Q: The target is the septation protein SpoVG from Phytoplasma: MGTFENEDSQSNLQVTNVKVNLYPNSKTRLRGKASITLNDCFVVHGIKIIEGERSLFIAMPSTKNSKGVYIDIAHPITQETRQMIEEECKKVFQEVTENNSQLEGNGPIEDDILSV

The starting binder is a nanobody: EVQLVESGGGLVQAGGSLRLFCAASGFSLSDYNVAWLRQAPGKRREWVAYIDFLGETGEADSVRDRFTISRDNAKNTVSLQMNSLKPEDTAIYFCAATDGRRGGARDSEDLYQHWGQGTQVTVSS

Folding the sequences together gives this model.
């Protein structure tokens, strides 16, 4: 997927797969977690799907550094990329939510919150 | 007309306590990460504590176990409880906030988009 025609061109970053685990019984605003695959070759785990005041939004995976401070370990740096990832995650979240209402016992795994 | 306003600063003797408040107007803090930073005379501004939109917190080593940050989304405020104050805690304390969607390190000054004017805390020996 890389381009070699123009040195100043950005790569065309695409979300090529999304997997969502639902957290319907969470006592916080966490509604699910997503893993995304970029350009069929790179996976990001632990994206949080959050109930915001107006809509769902995503938060990127984070870890505590040596000072005990959370830092995002992977995140978009442009609004275009952030929106693209968010839209893909929300789309699959809706699909999984619809399927889960038809299927019993397919609940989320809450124990993965602190994994990197 | 987005504003953050700090309050609760003042003069206190070493060993004392103060509680700072950060109130937002023109926007809701519910989906925001909020931090306190401070700047002592002649020194660079340094991070003190943060609280994210999920309620997770962190504190700088110099204030750990003495300062506690908390949020009250219903009142649209964040507060910093400062106990066991020392003269080296003397500084202007700033509240800063950024959208929870914005990625980065919670202790990085560059993460924060909205800033208050600061409130003076002076700890006498």
């Amino acid at each position: 997927m890389g381009t070699f025609e123009n040195e100043d061109s950005q790569s065309n970053l695409q979300v090529t797969n999304v997997k969502v685990n639902l957290y319907p019984n969470s006592k916080t605003r966490l509604r699910g977690k997503a893993s995304i695959t970029l350009n069929d070759c790179f996976v990001v785990h632990g994206i949080k799907i959050i109930e915001g005041e107006r809509s769902l939004f995503i938060a990127m995976p984070s870890t505590k550094n040596s000072k005990g401070v959370y830092i995002d370990i992977a995140h978009p740096i442009t609004q275009e990329t952030r929106q693209m990832i968010e839209e893909e995650c929300k789309k699959v979240f809706q699909e999984v939510t619809e399927n889960n209402s038809q299927l019993e016992g397919n609940g989320p795994i809450e124990d993965d919150i602190l994994s990197v | 007309e987005v504003q953050l306003v700090e309050s609760g600063g003042g003069l206190v003797q070493a060993g004392g306590s103060l509680r700072l408040f950060c109130a937002a107007s023109g926007f809701s803090l519910s989906d925001y990460n909020v931090a306190w930073l401070r700047q002592a005379p002649g020194k660079r501004r340094e991070w003190v504590a943060y609280i994210d939109f999920l309620g997770e917190t962190g504190e700088a080593d110099s204030v750990r176990d003495r300062f506690t940050i908390s949020r009250d989304n219903a009142k649209n405020t964040v507060s910093l409880q400062m106990n066991s104050l020392k003269p080296e805690d003397t500084a202007i304390y700033f509240c800063a906030a950024t959208d929870g969607r914005r990625g980065g390190a919670r202790d990085s000054e560059d993460l924060y988009q909205h800033w208050g004017q600061g409130t003076q805390v002076t700890v006498s020996s």

Where do they meet?

A: Binding effects here are estimated from modeled structures, and none has been tested by experiment. Numbering runs sequentially along each chain, without an antibody scheme.

The binder's CDR1 lies against target loop residues R29, G52 and E53. CDR2 covers a hydrophobic patch on the target's strands, made of I50, F57 and A59, and also reaches target V69 and Y70. CDR3 follows the target strand from V69 to D72, with further contacts to K67, F57 and the helix residue R82.

Q: What does F53E in CDR2 do?

A: Predicted binding is reduced. Binder F53 rests on target I50, F57 and A59, while its backbone hydrogen-bonds to target R29. The mutant cannot be placed reliably, but a likely problem is the cost of burying a charge against that nonpolar patch.

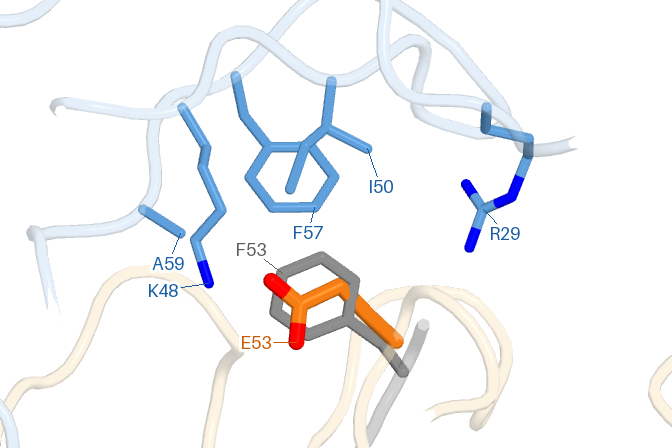
Binder edit F53E, with the old side chain in gray, the new one in orange, and target R29, K48, I50, F57 and A59 in blue. In every panel, a dashed line is a polar contact in that particular model; the discussion ignores those that don't recur across predictions.

Q: And F53W at the same position?

A: It comes out far behind the starting design in the prediction, with no dependable bound arrangement. Tryptophan is aromatic too, but its larger ring system may not fit. Taken with glutamate, this suggests that both size and nonpolar character matter, and F53 stays.

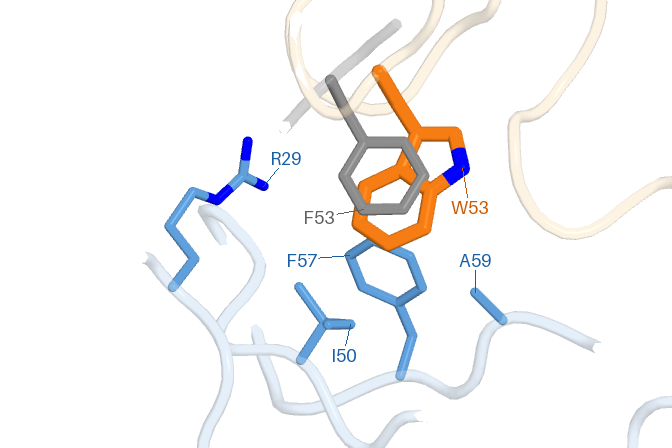
Binder edit F53W with target R29, I50, F57 and A59.

Q: How does G104N in CDR3 fare?

A: The calculation strongly disfavors it. Binder G104 hydrogen-bonds to target D72, including a backbone-to-backbone pairing. The mutant's placement is uncertain; plausibly this close approach leaves little room for asparagine, or needs a backbone shape that glycine adopts more easily.

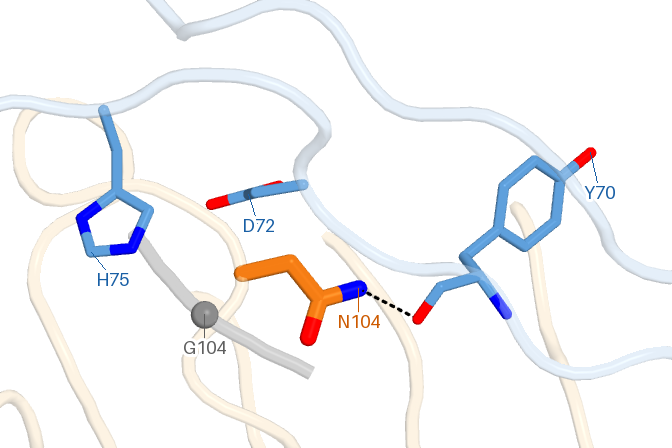
Binder edit G104N with target Y70, D72 and H75.

Q: What about A105I, next door?

A: That mutant falls behind in the prediction. The methyl group of binder A105 sits against target I71. Isoleucine offers more hydrophobic surface but may crowd the strand, although no trustworthy pose is available to show it.

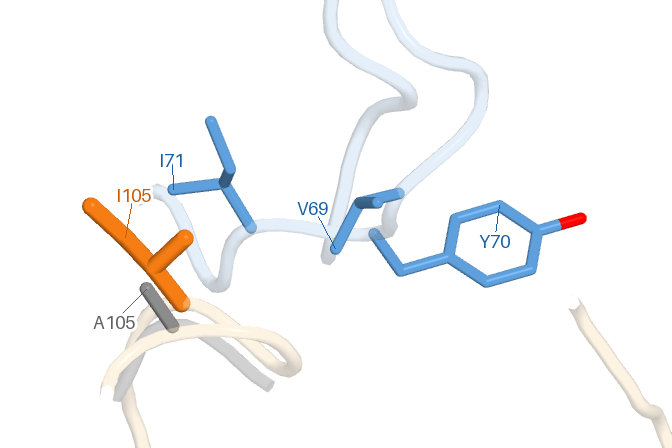
Binder edit A105I with target V69, Y70 and I71.

Q: What happens with S28G in CDR1?

A: Predicted binding is essentially unchanged. Binder S28 hydrogen-bonds to target E53, whereas glycine makes no lasting contact. That bond seems to contribute little, perhaps because water can replace it. The edit is not carried forward.

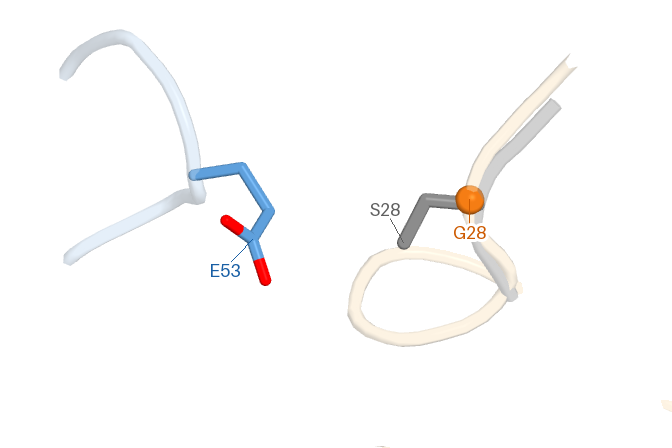
Binder edit S28G with target E53.

Q: Back in CDR3, what does A105F give?

A: It is disfavored by the calculation. Alanine's contact with target I71 gives way to a complex too uncertain to interpret. Since both a branched chain and a ring do worse here, the position probably has room only for something small.

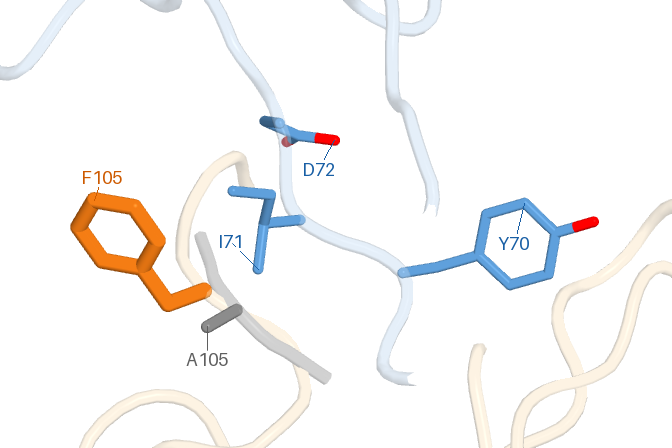
Binder edit A105F with target Y70, I71 and D72.

Q: And R101L, in the same loop?

A: Predicted binding drops. Binder R101 lies against target F57 and R82, despite sharing R82's positive charge. Leucine would remove that repulsion, yet the mutant has no well-defined placement. Arginine's reach or polar tip may be worth more than the repulsion costs.

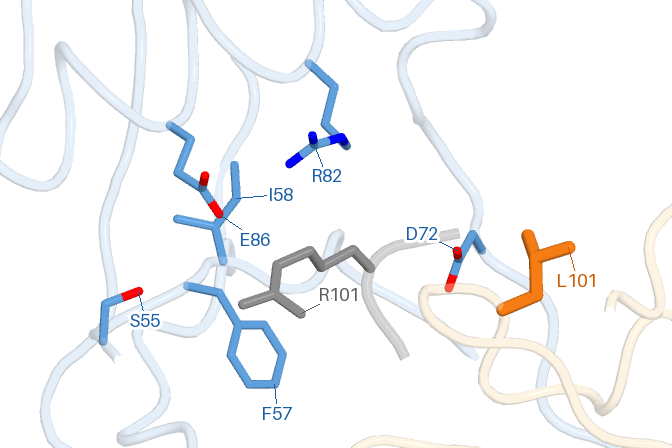
Binder edit R101L laid onto the earlier design's pose, with target S55, F57, I58, D72, R82 and E86.

Q: How about E59Y in CDR2?

A: The prediction puts it about level with the start, which remains the running best. Binder E59 has no consistent target partner, and tyrosine only grazes target K67. Binder L54 also loses its contact with target I50, with little apparent net effect.

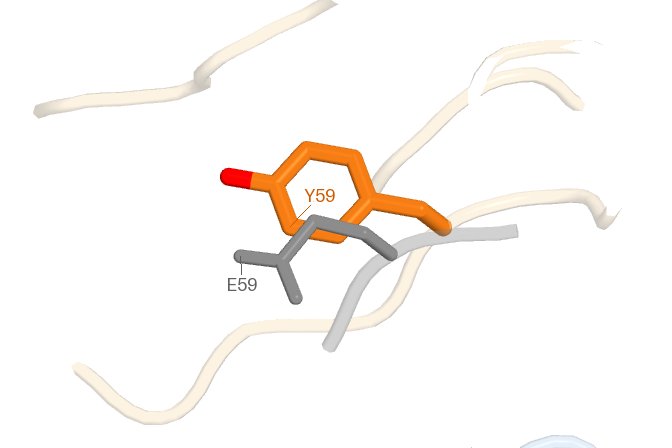
Binder edit E59Y, with no target residue near enough to draw.

Q: What does S30K in CDR1 do?

A: Predicted binding is sharply reduced. Binder S30 touches and hydrogen-bonds to target E53, and its backbone bonds to target R29. Lysine might pair with E53, but it would also bring a positive charge near R29. That explanation is tentative, as the mutant yields no reliable complex.

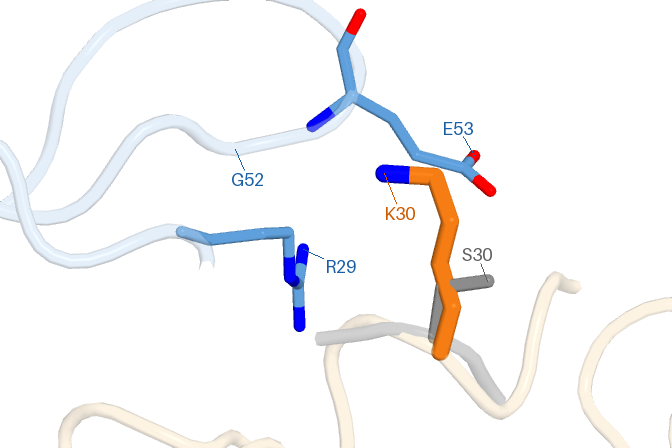
Binder edit S30K laid onto the earlier design's pose, with target R29, G52 and E53.

Q: And S30Y?

A: This one comes out far ahead in the prediction and becomes the running best. Tyrosine gives up serine's hydrogen bond to target E53, keeps the backbone bond to R29, and spreads across target R29, G52 and E53. A flat ring probably suits the surface offered by a glycine and the carbon stems of long side chains. Binder D31 now sits near the like-charged target E53, apparently at a tolerable cost.

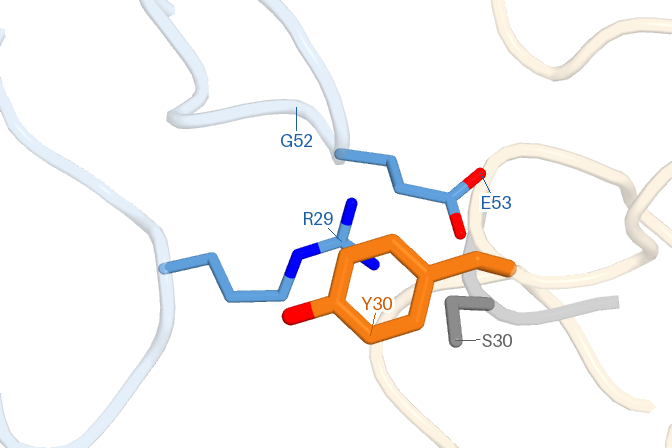
Binder edit S30Y with target R29, G52 and E53.

Q: With Y30 in place, what does S28R do?

A: The calculation disfavors it. Arginine replaces serine's hydrogen bond to target E53 with a salt bridge and packing against the same residue. Those contacts look attractive and do not explain the decline. Binder S28 is retained.

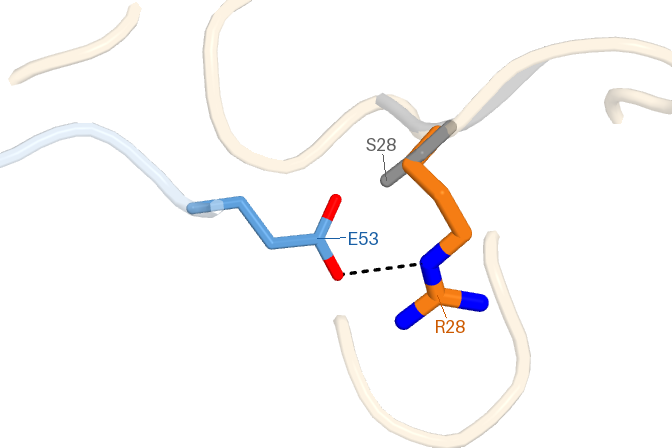
Binder edit S28R with target E53.

Q: How does Y30Q compare with the running best?

A: It lands far behind in the prediction. Glutamine preserves the backbone bond to target R29 and still touches R29 and E53, but no longer covers G52. Binder D31 also stops sitting close to target E53's charge, which evidently does not compensate. A flexible polar chain seems a poor substitute for the ring.

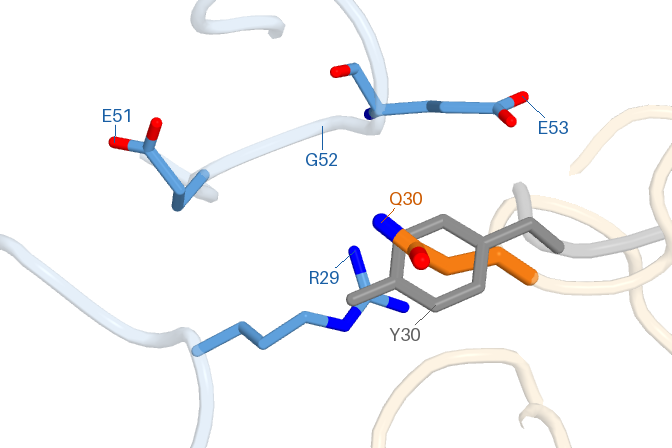
Binder edit Y30Q with target R29, E51, G52 and E53.

Q: What about G100A in CDR3?

A: There is no appreciable change in predicted binding. Binder G100 only brushes target F57, and alanine makes fuller contact with it. The methyl group appears to fit without adding much, so the running best keeps glycine.

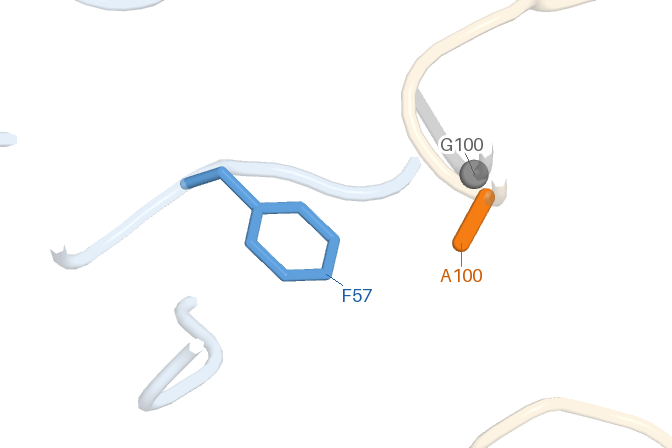
Binder edit G100A with target F57.

Q: What happens with Y30I?

A: Predicted binding is reduced. Isoleucine holds the backbone bond to target R29 and the contact with E53, but loses the packing against R29 and G52. Binder S28's hydrogen bond to target E53 disappears too. Hydrophobicity alone seems insufficient at this position.

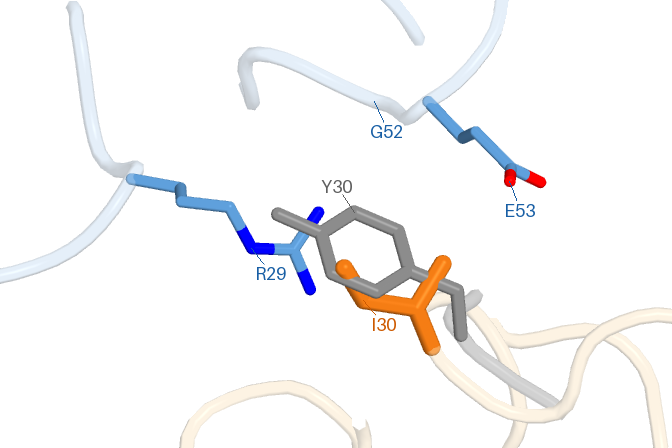
Binder edit Y30I with target R29, G52 and E53.

Q: And D31A, beside it in CDR1?

A: It is heavily disfavored by the calculation. Binder D31 forms a salt bridge with target R29, hydrogen-bonds to the backbone of target E53, and nestles against G52 and F57. Alanine cannot supply those polar side-chain interactions, and the mutant has no convincing pose. They probably outweigh any repulsion between the aspartate and target E53.

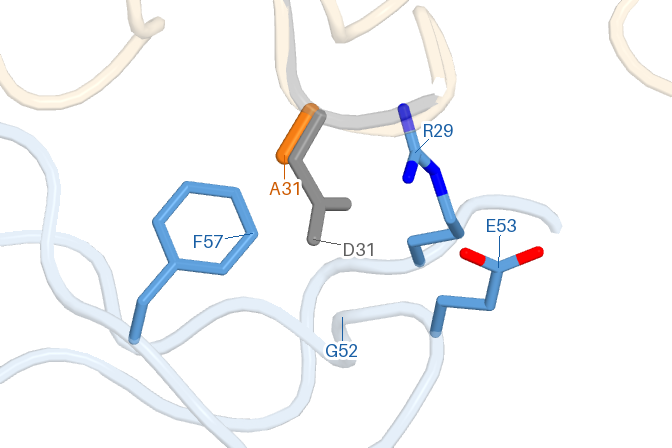
Binder edit D31A with target R29, G52, E53 and F57.

Q: How does Y30F fare?

A: It roughly ties with the running best in the prediction. Phenylalanine makes the same backbone bond to target R29 and covers R29, G52 and E53 as tyrosine does. This points to the ring as the useful feature, with the hydroxyl dispensable. Y30 stays.

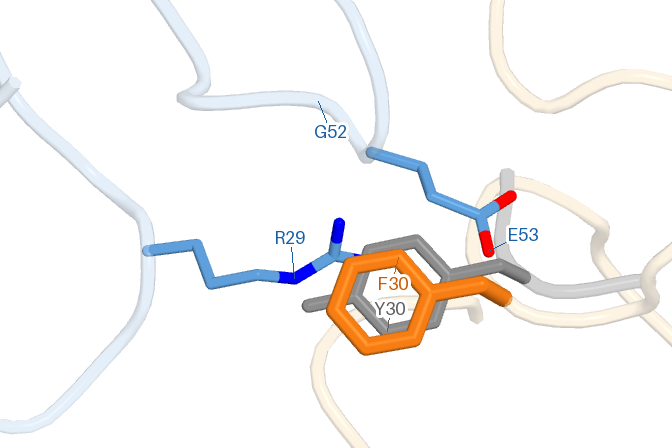
Binder edit Y30F with target R29, G52 and E53.

Q: What does G104A in CDR3 do?

A: The mutant comes out behind in the prediction. Alanine touches target Y70 and I71 and keeps a hydrogen bond to D72, but loses glycine's backbone pairing with that residue. Binder R106 loses its backbone pairing with target Y70, binder Y50 its bond to that same backbone, and binder A105 its contact with target I71.

Packing is gained between binder W47 and target K67 and G68, and between binder Y50 and target Y70. As with asparagine, the likely trouble is that a side chain here disturbs the loop's fit along the strand.

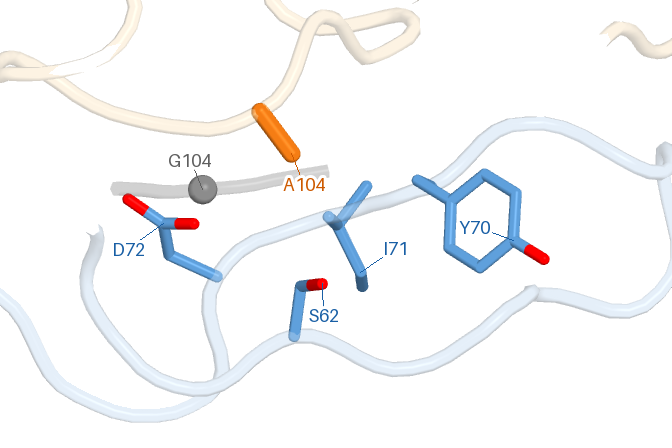
Binder edit G104A, with the old binder laid onto the new pose, and target S62, Y70, I71 and D72.

Q: And T98I, also in CDR3?

A: Predicted binding is improved, making this the running best. Neither threonine nor isoleucine has a persistent target contact, so the effect may be indirect, through the loop's shape. Binder W47 gains contact with target K67, binder Y50 packs against target Y70, and the backbone of binder R101 bonds to target R82.

Meanwhile, binder Y50's hydrogen bond and R106's backbone pairing with target Y70 are lost, as is binder A105's contact with target I71. Many of these shifts also accompany G104A, so they do not clearly explain the gain.

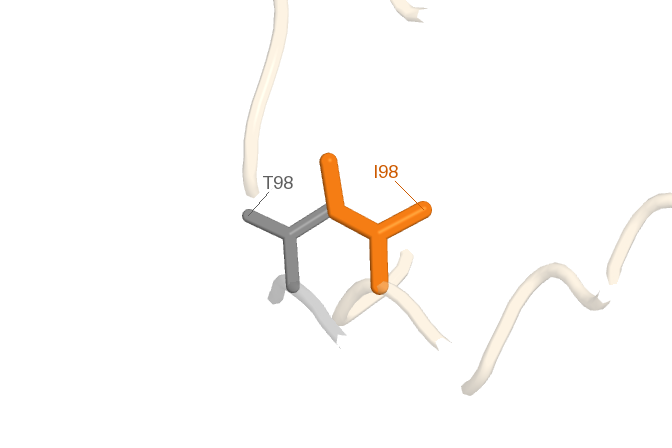
Binder edit T98I, with no target residue near enough to draw.

Q: Which design is best overall?

A: S30Y/T98I, which comes out far ahead of the start in the prediction and has a confidently modeled interface. Its sequence is: EVQLVESGGGLVQAGGSLRLFCAASGFSLYDYNVAWLRQAPGKRREWVAYIDFLGETGEADSVRDRFTISRDNAKNTVSLQMNSLKPEDTAIYFCAAIDGRRGGARDSEDLYQHWGQGTQVTVSS

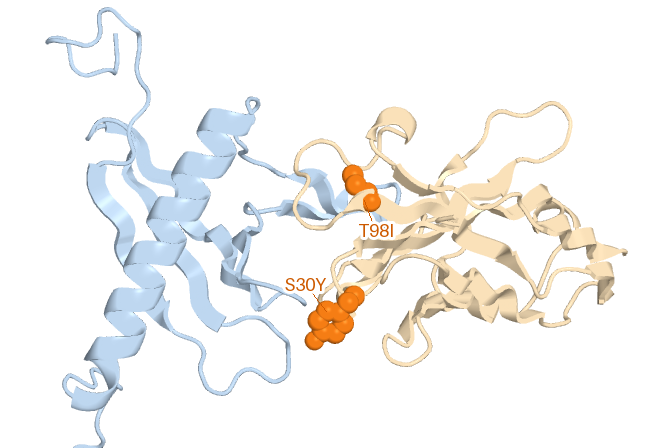
The whole final complex, with the target in pale blue, the binder in pale orange and the S30Y/T98I side chains as orange spheres.

Q: What does this target want from a binder?

A: Against the target loops bearing R29 and E53, the predictions favor a tyrosine or phenylalanine ring at binder position 30, beside an aspartate at 31 that pairs with target R29. They favor phenylalanine at binder position 53 over the target's I50, F57 and A59 patch.

In CDR3, they favor isoleucine at 98, arginine at 101, glycine at 104 for backbone pairing with target D72, and a small residue such as alanine at 105. Binder R106 and D107 add modeled salt bridges to target D72 and K67, respectively, though no mutant tests them.

The calculations argue against lysine, glutamine or isoleucine at binder position 30, removing the carboxylate at 31, glutamate or tryptophan at 53, leucine at 101, and added bulk at 104 or 105. S28G, E59Y and G100A make little predicted difference, while S28R is disfavored despite its new salt bridge. Overall, the predictions favor side chains whose shape fits the site, and an extra contact alone is no assurance of a gain.